The target was the epsilon chain of ATP synthase from Candidatus Pelagibacterales, or possibly one domain of it. Its site was a surface of β-strands and adjoining loops, and the binder was a nanobody, numbered here sequentially rather than by an antibody scheme. Every structure and outcome below came from computation, and none from an assay.

Target sequence: MEENFNIEIISPEKVIFSNKTKIVKIPSYEGDMSLLKDHISIIAFLRPGIVKVSDEEGSFQEFFVQDGIAEFFNNTLILLSSSIESKKDLSKEFLENLSQVTKDKLQEENITDEERYTLNHKLDAIKEINI

Starting nanobody: QVQLVESGGGLVQVGGSLRLSCVVSGSVSNIKLYGWYRQAPGKRREMVADILALGSTAYAGSVKGRFTISRDNAKKTSYLQMNNVKPEDTGVYYCRLLYNGLYWGQGTQVTVSS

Predicted starting complex, target first:
């Protein structure tokens, strides 16, 4: 791995994923971004979406995220989230329930523009993760 | 050899304050994350607070507004300031850090008495 940096994905109870990688794509509220070795230091807040981590075979490992914080510092990307799961660990039942709850919330009369933005991205992520 | 030593635990009255410290020893630099976790008897270990290298923090909802995590990089120390403590805050408090791997302390007991 010629141009690797470290990625650590951490939930409250455990390390979800720890490896070296060439590219990580994250869904940020300020816009989607790709992180590579020697990227400048950054703090970003994750919106609902899919985290993509490159593997040795040129494919991506995918993680469904609803909320969290990303920090890139000293060639290490830390993702802190209580709402992140590997695609492999997701079930259709979970995603169907989440989709329905999200659609119900979008119909509420008093939702803010920020809430609508977040909820719409959640629906998009559910469709994109394709389990 | 990396070691984490928690201190500052003990008995505190409901509504009181307590400050926990976690001191990291050994040849360690660039600690990526400090965290505080707690475990009540018969329950799972739960997150209390995390602080990242650039100062961003995350808190469990049950402690937000009452607890404050901080770090002193020069002393390789993290603090957990516990204010307005409640009986449900009783448990063993563990420091953790992320450096070249994830390390845990042995824990310090906090007991909130009514």
């Amino acid at each position: 791995m010629e141009e690797n940096f470290n990625i650590e994905i951490i939930s409250p109870e455990k390390v979800i994923f720890s490896n070296k990688t060439k590219i990580v794509k994250i869904p940020s509220y300020e816009g989607d971004m790709s992180l590579l070795k020697d990227h400048i230091s950054i703090i970003a807040f994750l919106r609902p979406g899919i985290v993509k981590v490159s593997d040795e075979e040129g494919s991506f490992q995918e993680f469904f995220v609803q909320d969290g914080i990303a920090e890139f510092f000293n060639n290490t990307l830390i993702l802190l989230s209580s709402s992140i799961e590997s695609k492999k660990d997701l079930s259709k039942e979970f995603l169907e329930n989440l989709s329905q709850v999200t659609k119900d919330k979008l119909q509420e009369e008093n939702i803010t523009d920020e809430e609508r933005y977040t909820l719409n991205h959640k629906l998009d992520a559910i469709k994109e993760i394709n389990i | 050899q990396v070691q984490l030593v928690e201190s500052g635990g003990g008995l505190v009255q409901v509504g009181g304050s307590l400050r926990l410290s976690c001191v990291v020893s050994g040849s360690v630099s660039n600690i990526k994350l400090y965290g505080w976790y707690r475990q009540a008897p018969g329950k799972r270990r739960e997150m209390v607070a995390d602080i990242l290298a650039l100062g961003s923090t995350a808190y469990a909802g049950s402690v937000k507004g009452r607890f404050t995590i901080s770090r002193d990089n020069a002393k390789k120390t993290s603090y957990l300031q516990m204010n307005n403590v409640k009986p449900e805050d009783t448990g063993v408090y563990y420091c953790r850090l992320l450096y070249n791997g994830l390390y845990w302390g042995q824990g310090t007991q906090v007991t909130v008495s009514s």

At one side of the site lay the target's Glu8 and Ile10, leading into a loop containing Pro12 and Glu13. The nanobody's CDR3 and framework met this stretch. Its CDR2 covered the target's Ile43, Ile69, Glu71 and Phe73, while CDR1 reached Thr76 and Leu80 on the target.

## Variant 1: L98F+G101K

Both swaps fell in CDR3, where Leu98 rested on the target's Glu8 and Ile10 and Gly101 made no lasting contact. With L98F+G101K, the binder was predicted to rank above the starting design, and it became the running best.

Phe98 kept the leucine's partners and added the target's Val15 and Ile78, while the binder's Leu33 gained target Ile10. The broad ring probably covered more of this nonpolar patch. Lys101 found no steady partner, though its share in the gain could not be excluded.

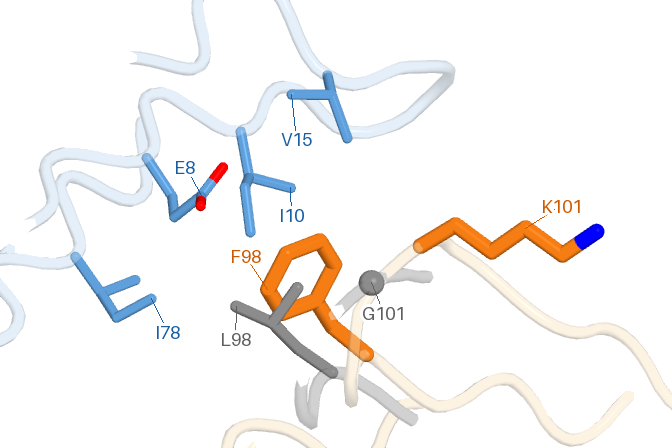
L98F+G101K near target Glu8, Ile10, Val15 and Ile78, with old side chains in gray, new ones in orange and target residues in blue. Here and below, any dashes link polar atoms that lie close in one sampled model; a bond that most other predictions lack is treated as absent in the text.

## Variant 2: L33F+L54I

Leu33 in CDR1 touched the target's Ile10 and Leu80. Leu54 in CDR2 lay against target Ile43, Glu71 and Phe73, with a backbone hydrogen bond to Glu71. The pair was predicted to lower affinity sharply and was dropped.

Phe33 added target Ile78, but Ile54 lost target Ile43, and the binder's Leu102 left target Val15. Isoleucine branches closer to the backbone than leucine and may have fitted poorly at 54, or the ring at 33 may have displaced its neighbours.

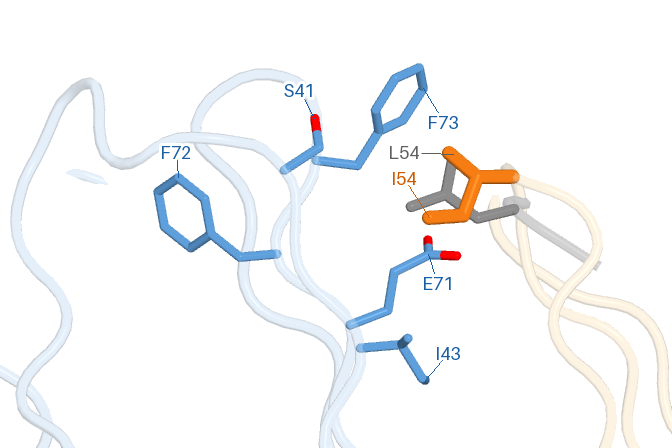
L54I beside target Ile43, Glu71 and Phe73.

## Variant 3: L33I

This swap changed only the branching of Leu33, which sat on the target's Ile10 and Leu80. Incorporating L33I was expected to boost affinity, and the variant became the running best.

Ile33 traded both partners for target Ile78. The binder's Lys32 lost its contact with that residue, and its Tyr37 lost a hydrogen bond to the backbone of target Pro12. Isoleucine may have seated better, but these contacts did not explain the gain.

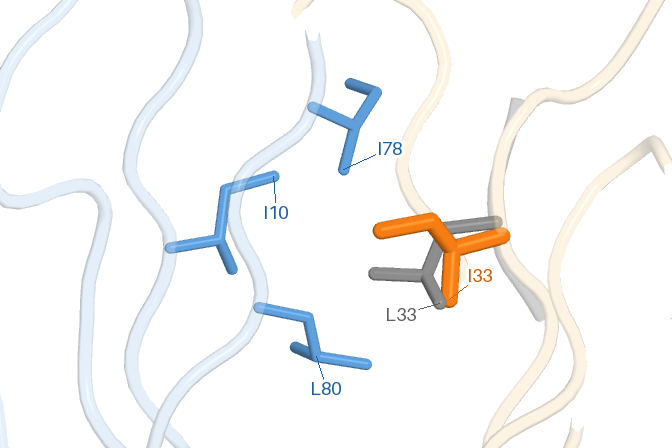
L33I among target Ile10, Ile78 and Leu80.

## Variant 4: S56W

Ser56 in CDR2 touched the target's Ile43. The predicted outcome of S56W for engagement of the target was essentially no change, so serine stayed.

Trp56 spread over target Ile43, Phe45 and Ile69, and the binder's Lys32 regained target Ile78. There appeared to be room for a large ring here, but the wider contact brought no evident benefit.

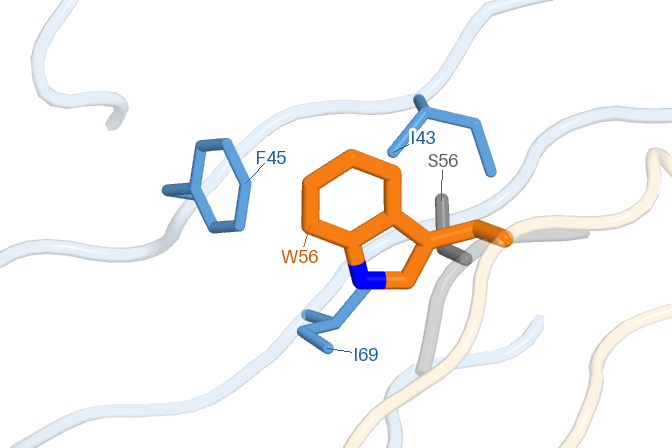
S56W with target Ile43, Phe45 and Ile69.

## Variant 5: D50S

Asp50 in CDR2 leaned on the target's Leu80. With D50S, the binder was predicted to rank far below the running best, which was retained.

Ser50 only grazed that leucine. The loss seemed large for so modest a contact. Aspartate may also have helped to organize the nanobody's own binding face, something its target contacts could not reveal.

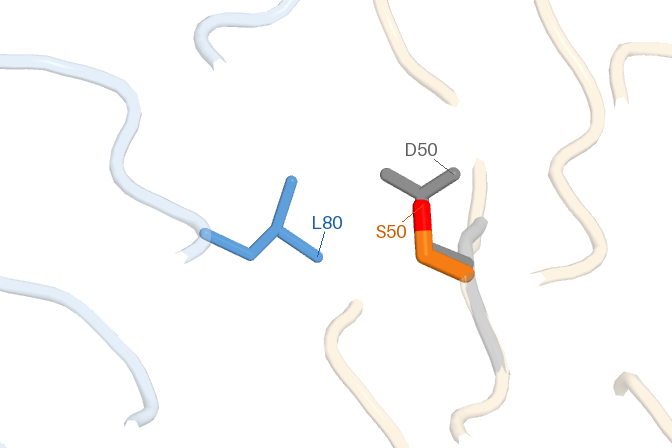
D50S opposite target Leu80.

## Variant 6: L54I+L102S

Leu54 lay on the target's Ile43, Glu71 and Phe73, and Leu102 in CDR3 covered target Lys14 and Val15. The variant was predicted to be strongly affinity-lowering and was set aside.

The complex could not be modelled with confidence, so no new contacts could be assigned. Serine would offer little cover to a nonpolar surface, and L54I had already figured in one setback. Either swap could have been responsible.

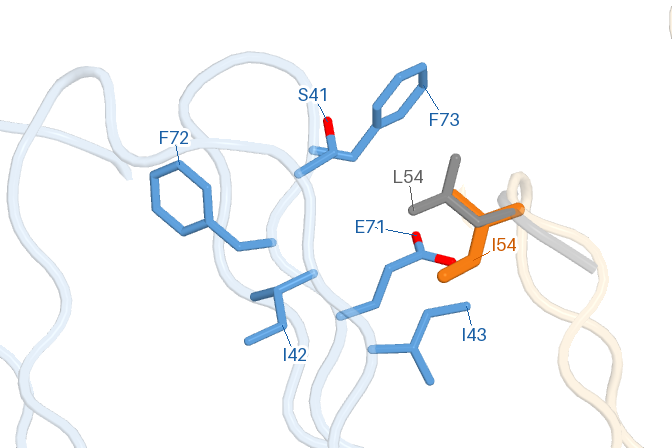
L54I near target Ile43, Glu71 and Phe73, with the variant laid onto the earlier design's pose.

## Variant 7: L54G+R96V

One swap removed the side chain of Leu54 from the target's Ile43, Glu71 and Phe73. The other replaced Arg96 in CDR3, which hydrogen-bonded to the backbone of target Ser11 and Pro12. Together they were expected to reduce affinity severely, and neither was kept.

Again no reliable pose emerged. Glycine could not supply leucine's packing, nor could a valine side chain donate hydrogen bonds, so two separate anchors may have gone at once.

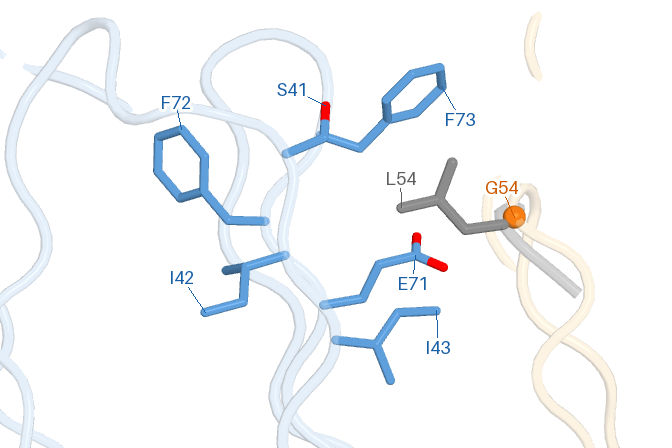
L54G laid onto the earlier design's pose, beside target Ile43, Glu71 and Phe73.

## Variant 8: R96T

Here Arg96, bonded to the backbone of the target's Ser11 and Pro12, was exchanged alone. The predicted outcome for engagement was a large loss, and arginine remained.

The binder's placement was too uncertain to yield contacts. Threonine can donate a hydrogen bond but was probably too short to reach the target's loop. Removing this arginine was enough by itself to undo the modelled interface.

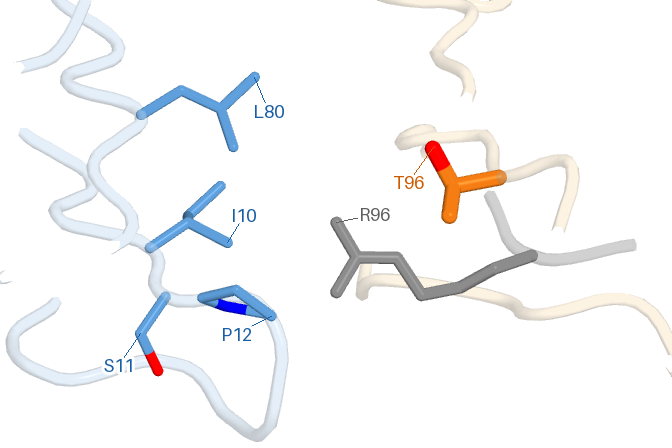
R96T with target Ile10, Ser11, Pro12 and Leu80.

## Variant 9: A53N+A58V

Both swaps enlarged CDR2 alanines. Ala53 touched the target's Phe73 and made a backbone hydrogen bond to target Glu71, while Ala58 scarcely reached target Ile69. With A53N+A58V, the binder was predicted to rank above the running best, and it took that place.

Asn53 kept the alanine's interactions and both packed against target Glu71 and formed a further hydrogen bond to it. Val58 settled on target Ile69. Elsewhere, the binder's Lys32 gained target Ile78 as Phe98 lost it, and the binder's Trp104 met target Glu13. An amide beside an acid and a valine beside an isoleucine were both plausible matches, and the credit could not be divided.

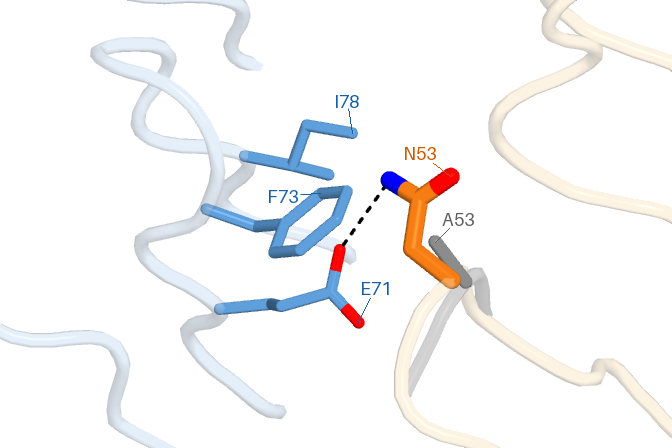
A53N near target Glu71, Phe73 and Ile78.

## Variant 10: I33L+F98L

These swaps restored two starting leucines, replacing Ile33 on the target's Ile78 and Phe98 on its Glu8, Ile10 and Val15. The variant was predicted to weaken binding greatly and was not adopted.

Leu33 turned to target Leu80, and Leu98 fell short of target Val15. The binder's Lys32 gained a salt bridge to target Glu8, and its Tyr37 bonded to target Pro12 again. However, the binder's Arg45 and Trp104 both left target Glu13, and its Arg96 lost the bond to target Ser11. The altered packing probably loosened the hold on the target's loop.

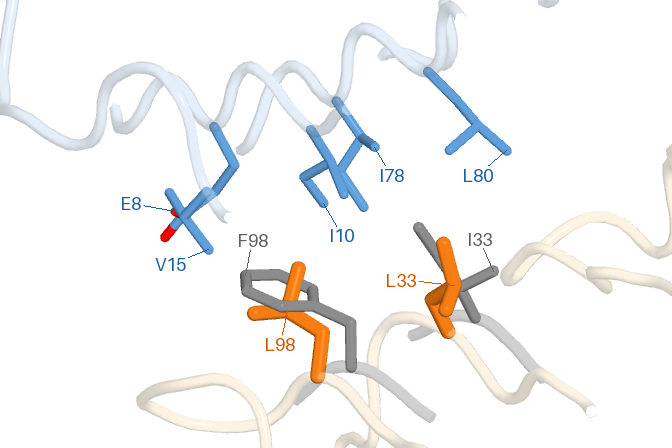
I33L+F98L with target Glu8, Ile10, Val15, Ile78 and Leu80.

## Variant 11: S56E+R96Q

Ser56 touched the target's Ile43, and Arg96 held the backbone of target Ser11 and Pro12. Incorporating S56E+R96Q was expected to reduce affinity, so the running best stood.

Glu56 added target Ile69, while Gln96 bonded only to target Pro12. The binder's Tyr37 also bonded to that proline's backbone, and its Leu102 gained target Glu13. Glutamine, longer than threonine, may have partly substituted for arginine, which would fit the milder decline. A cost from placing glutamate against isoleucines was also possible.

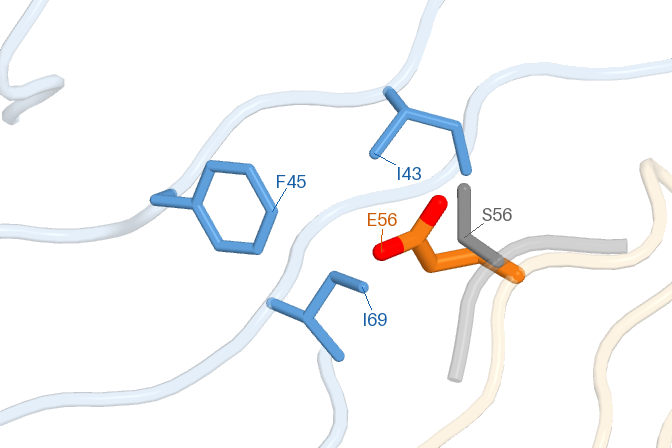
S56E beside target Ile43, Phe45 and Ile69.

## Variant 12: L54V+F98W

This variant shortened Leu54, on the target's Ile43, Glu71 and Phe73, and enlarged Phe98, on target Glu8, Ile10 and Val15. The predicted outcome was a steep loss of engagement, and both swaps were discarded.

No dependable arrangement of the complex was found. Valine may have lacked leucine's reach, in keeping with the other swaps at 54, or tryptophan may have been too bulky at 98.

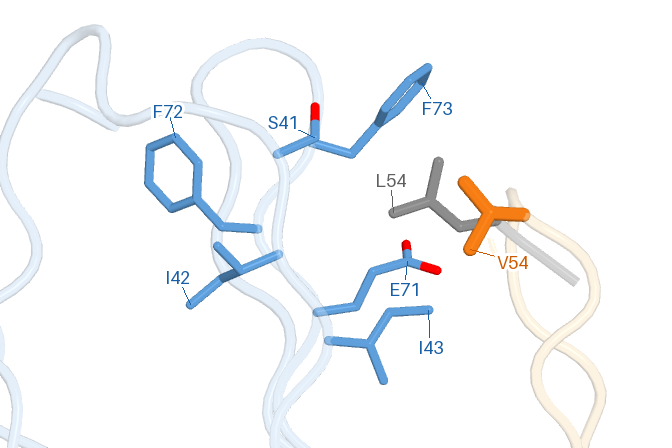
L54V with target Ile43, Glu71 and Phe73.

## Variant 13: L52A

Leu52 in CDR2 spanned the target's Ile69 and Glu71. With L52A, the binder was predicted to fall far below the running best, and leucine was kept.

Ala52 merely brushed target Glu71, and the binder's Asn53 stopped packing against it. Farther away, the binder's Arg45 and Trp104 lost target Glu13. The leucine probably both buried nonpolar surface and steadied the orientation of the whole nanobody.

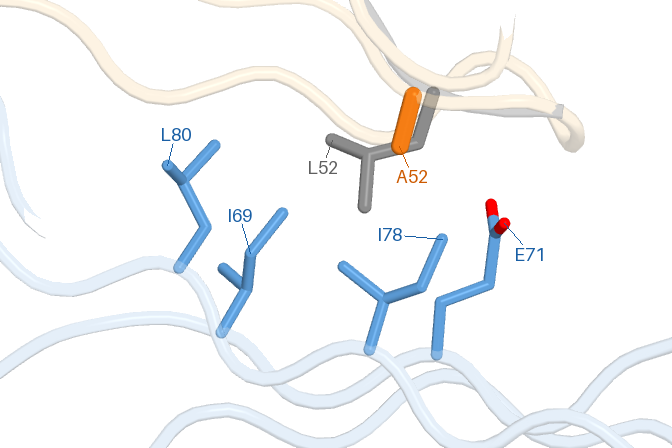
L52A near target Ile69, Glu71, Ile78 and Leu80.

## Variant 14: I33M+F98L

Ile33 rested on the target's Ile78, and Phe98 on target Glu8, Ile10 and Val15. The variant was predicted to be strongly affinity-lowering and was not carried forward.

Met33 moved to target Leu80, and Leu98 retained only target Ile10. As in variant 10, the binder's Lys32 paired with target Glu8 while its Arg45, Arg96 and Trp104 lost contacts with the target's loop. The repeated pattern suggested that Ile33, Phe98 or both helped to position that side of the interface.

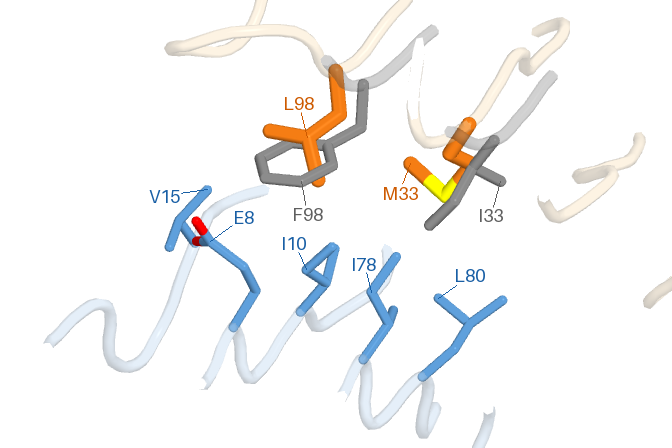
I33M+F98L among target Glu8, Ile10, Val15, Ile78 and Leu80.

## Variant 15: R96Y+L102Y

Tyrosines replaced Arg96, bonded to the backbone of the target's Ser11 and Pro12, and Leu102, which lay on target Lys14 and Val15. The pair was expected to reduce affinity heavily, leaving the running best unchanged.

Tyr96 made no persistent contact. Tyr102 touched target Ile10, Glu13 and Lys14 and bonded to the backbone of target Ser11, but gave up target Val15. The binder's Lys32 paired with target Glu8, and its Ile33 left target Ile78. The new interactions apparently could not replace those lost, particularly the arginine's.

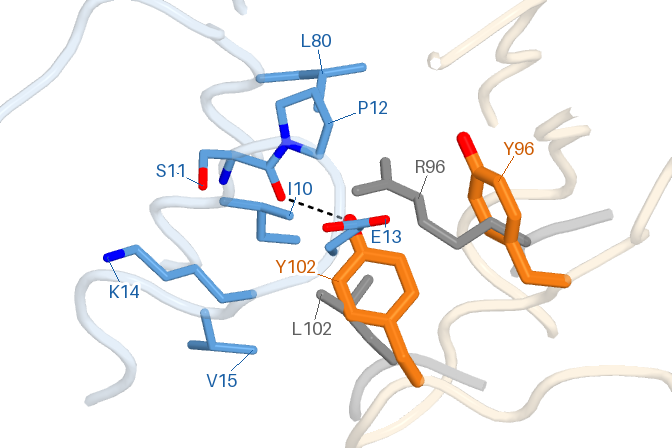
R96Y+L102Y along target Ile10, Ser11, Pro12, Glu13, Lys14 and Val15.

## What the predictions favored

The best design overall was variant 9, carrying L33I+A53N+A58V+L98F+G101K. It was predicted to bind far better than the starting nanobody, with a confidently modelled interface.

Final sequence: QVQLVESGGGLVQVGGSLRLSCVVSGSVSNIKIYGWYRQAPGKRREMVADILNLGSTVYAGSVKGRFTISRDNAKKTSYLQMNNVKPEDTGVYYCRLFYNKLYWGQGTQVTVSS

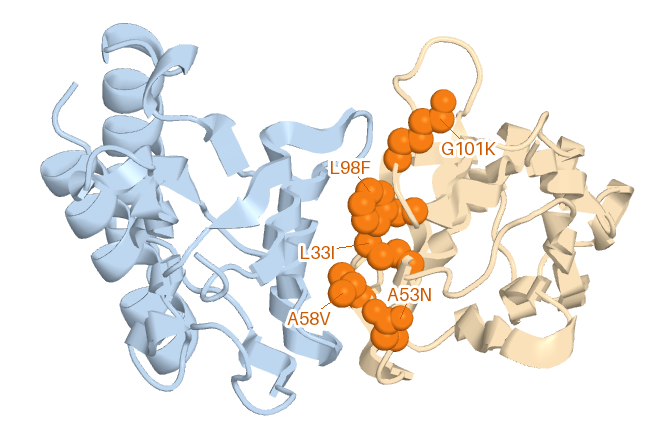
The whole final complex, with the target in pale blue, the binder in pale orange and side chains that differ from the start as orange spheres.

The predictions favored a long hydrogen-bond donor at binder position 96, with arginine the best of those tried against the backbone of target Ser11 and Pro12. They also favored leucine at 52 over target Ile69 and Glu71, aspartate at 50 beside target Leu80, and isoleucine at 33 on target Ile78. Each preference had the support of a single swap.

Evidence from paired swaps pointed to leucine at binder positions 54 and 102 and phenylalanine at 98, all covering largely nonpolar surface. It likewise supported asparagine at 53 facing target Glu71, together with valine at 58 on target Ile69. Position 56 tolerated bulk without profit.

The changes to avoid were shrinking the binder's residues at 50, 52 or 96 and, less certainly, replacing its Leu54 or Phe98. The predictions favored close-fitting nonpolar side chains on the target's strands and an intact hold on its loop backbone over simply adding contacts.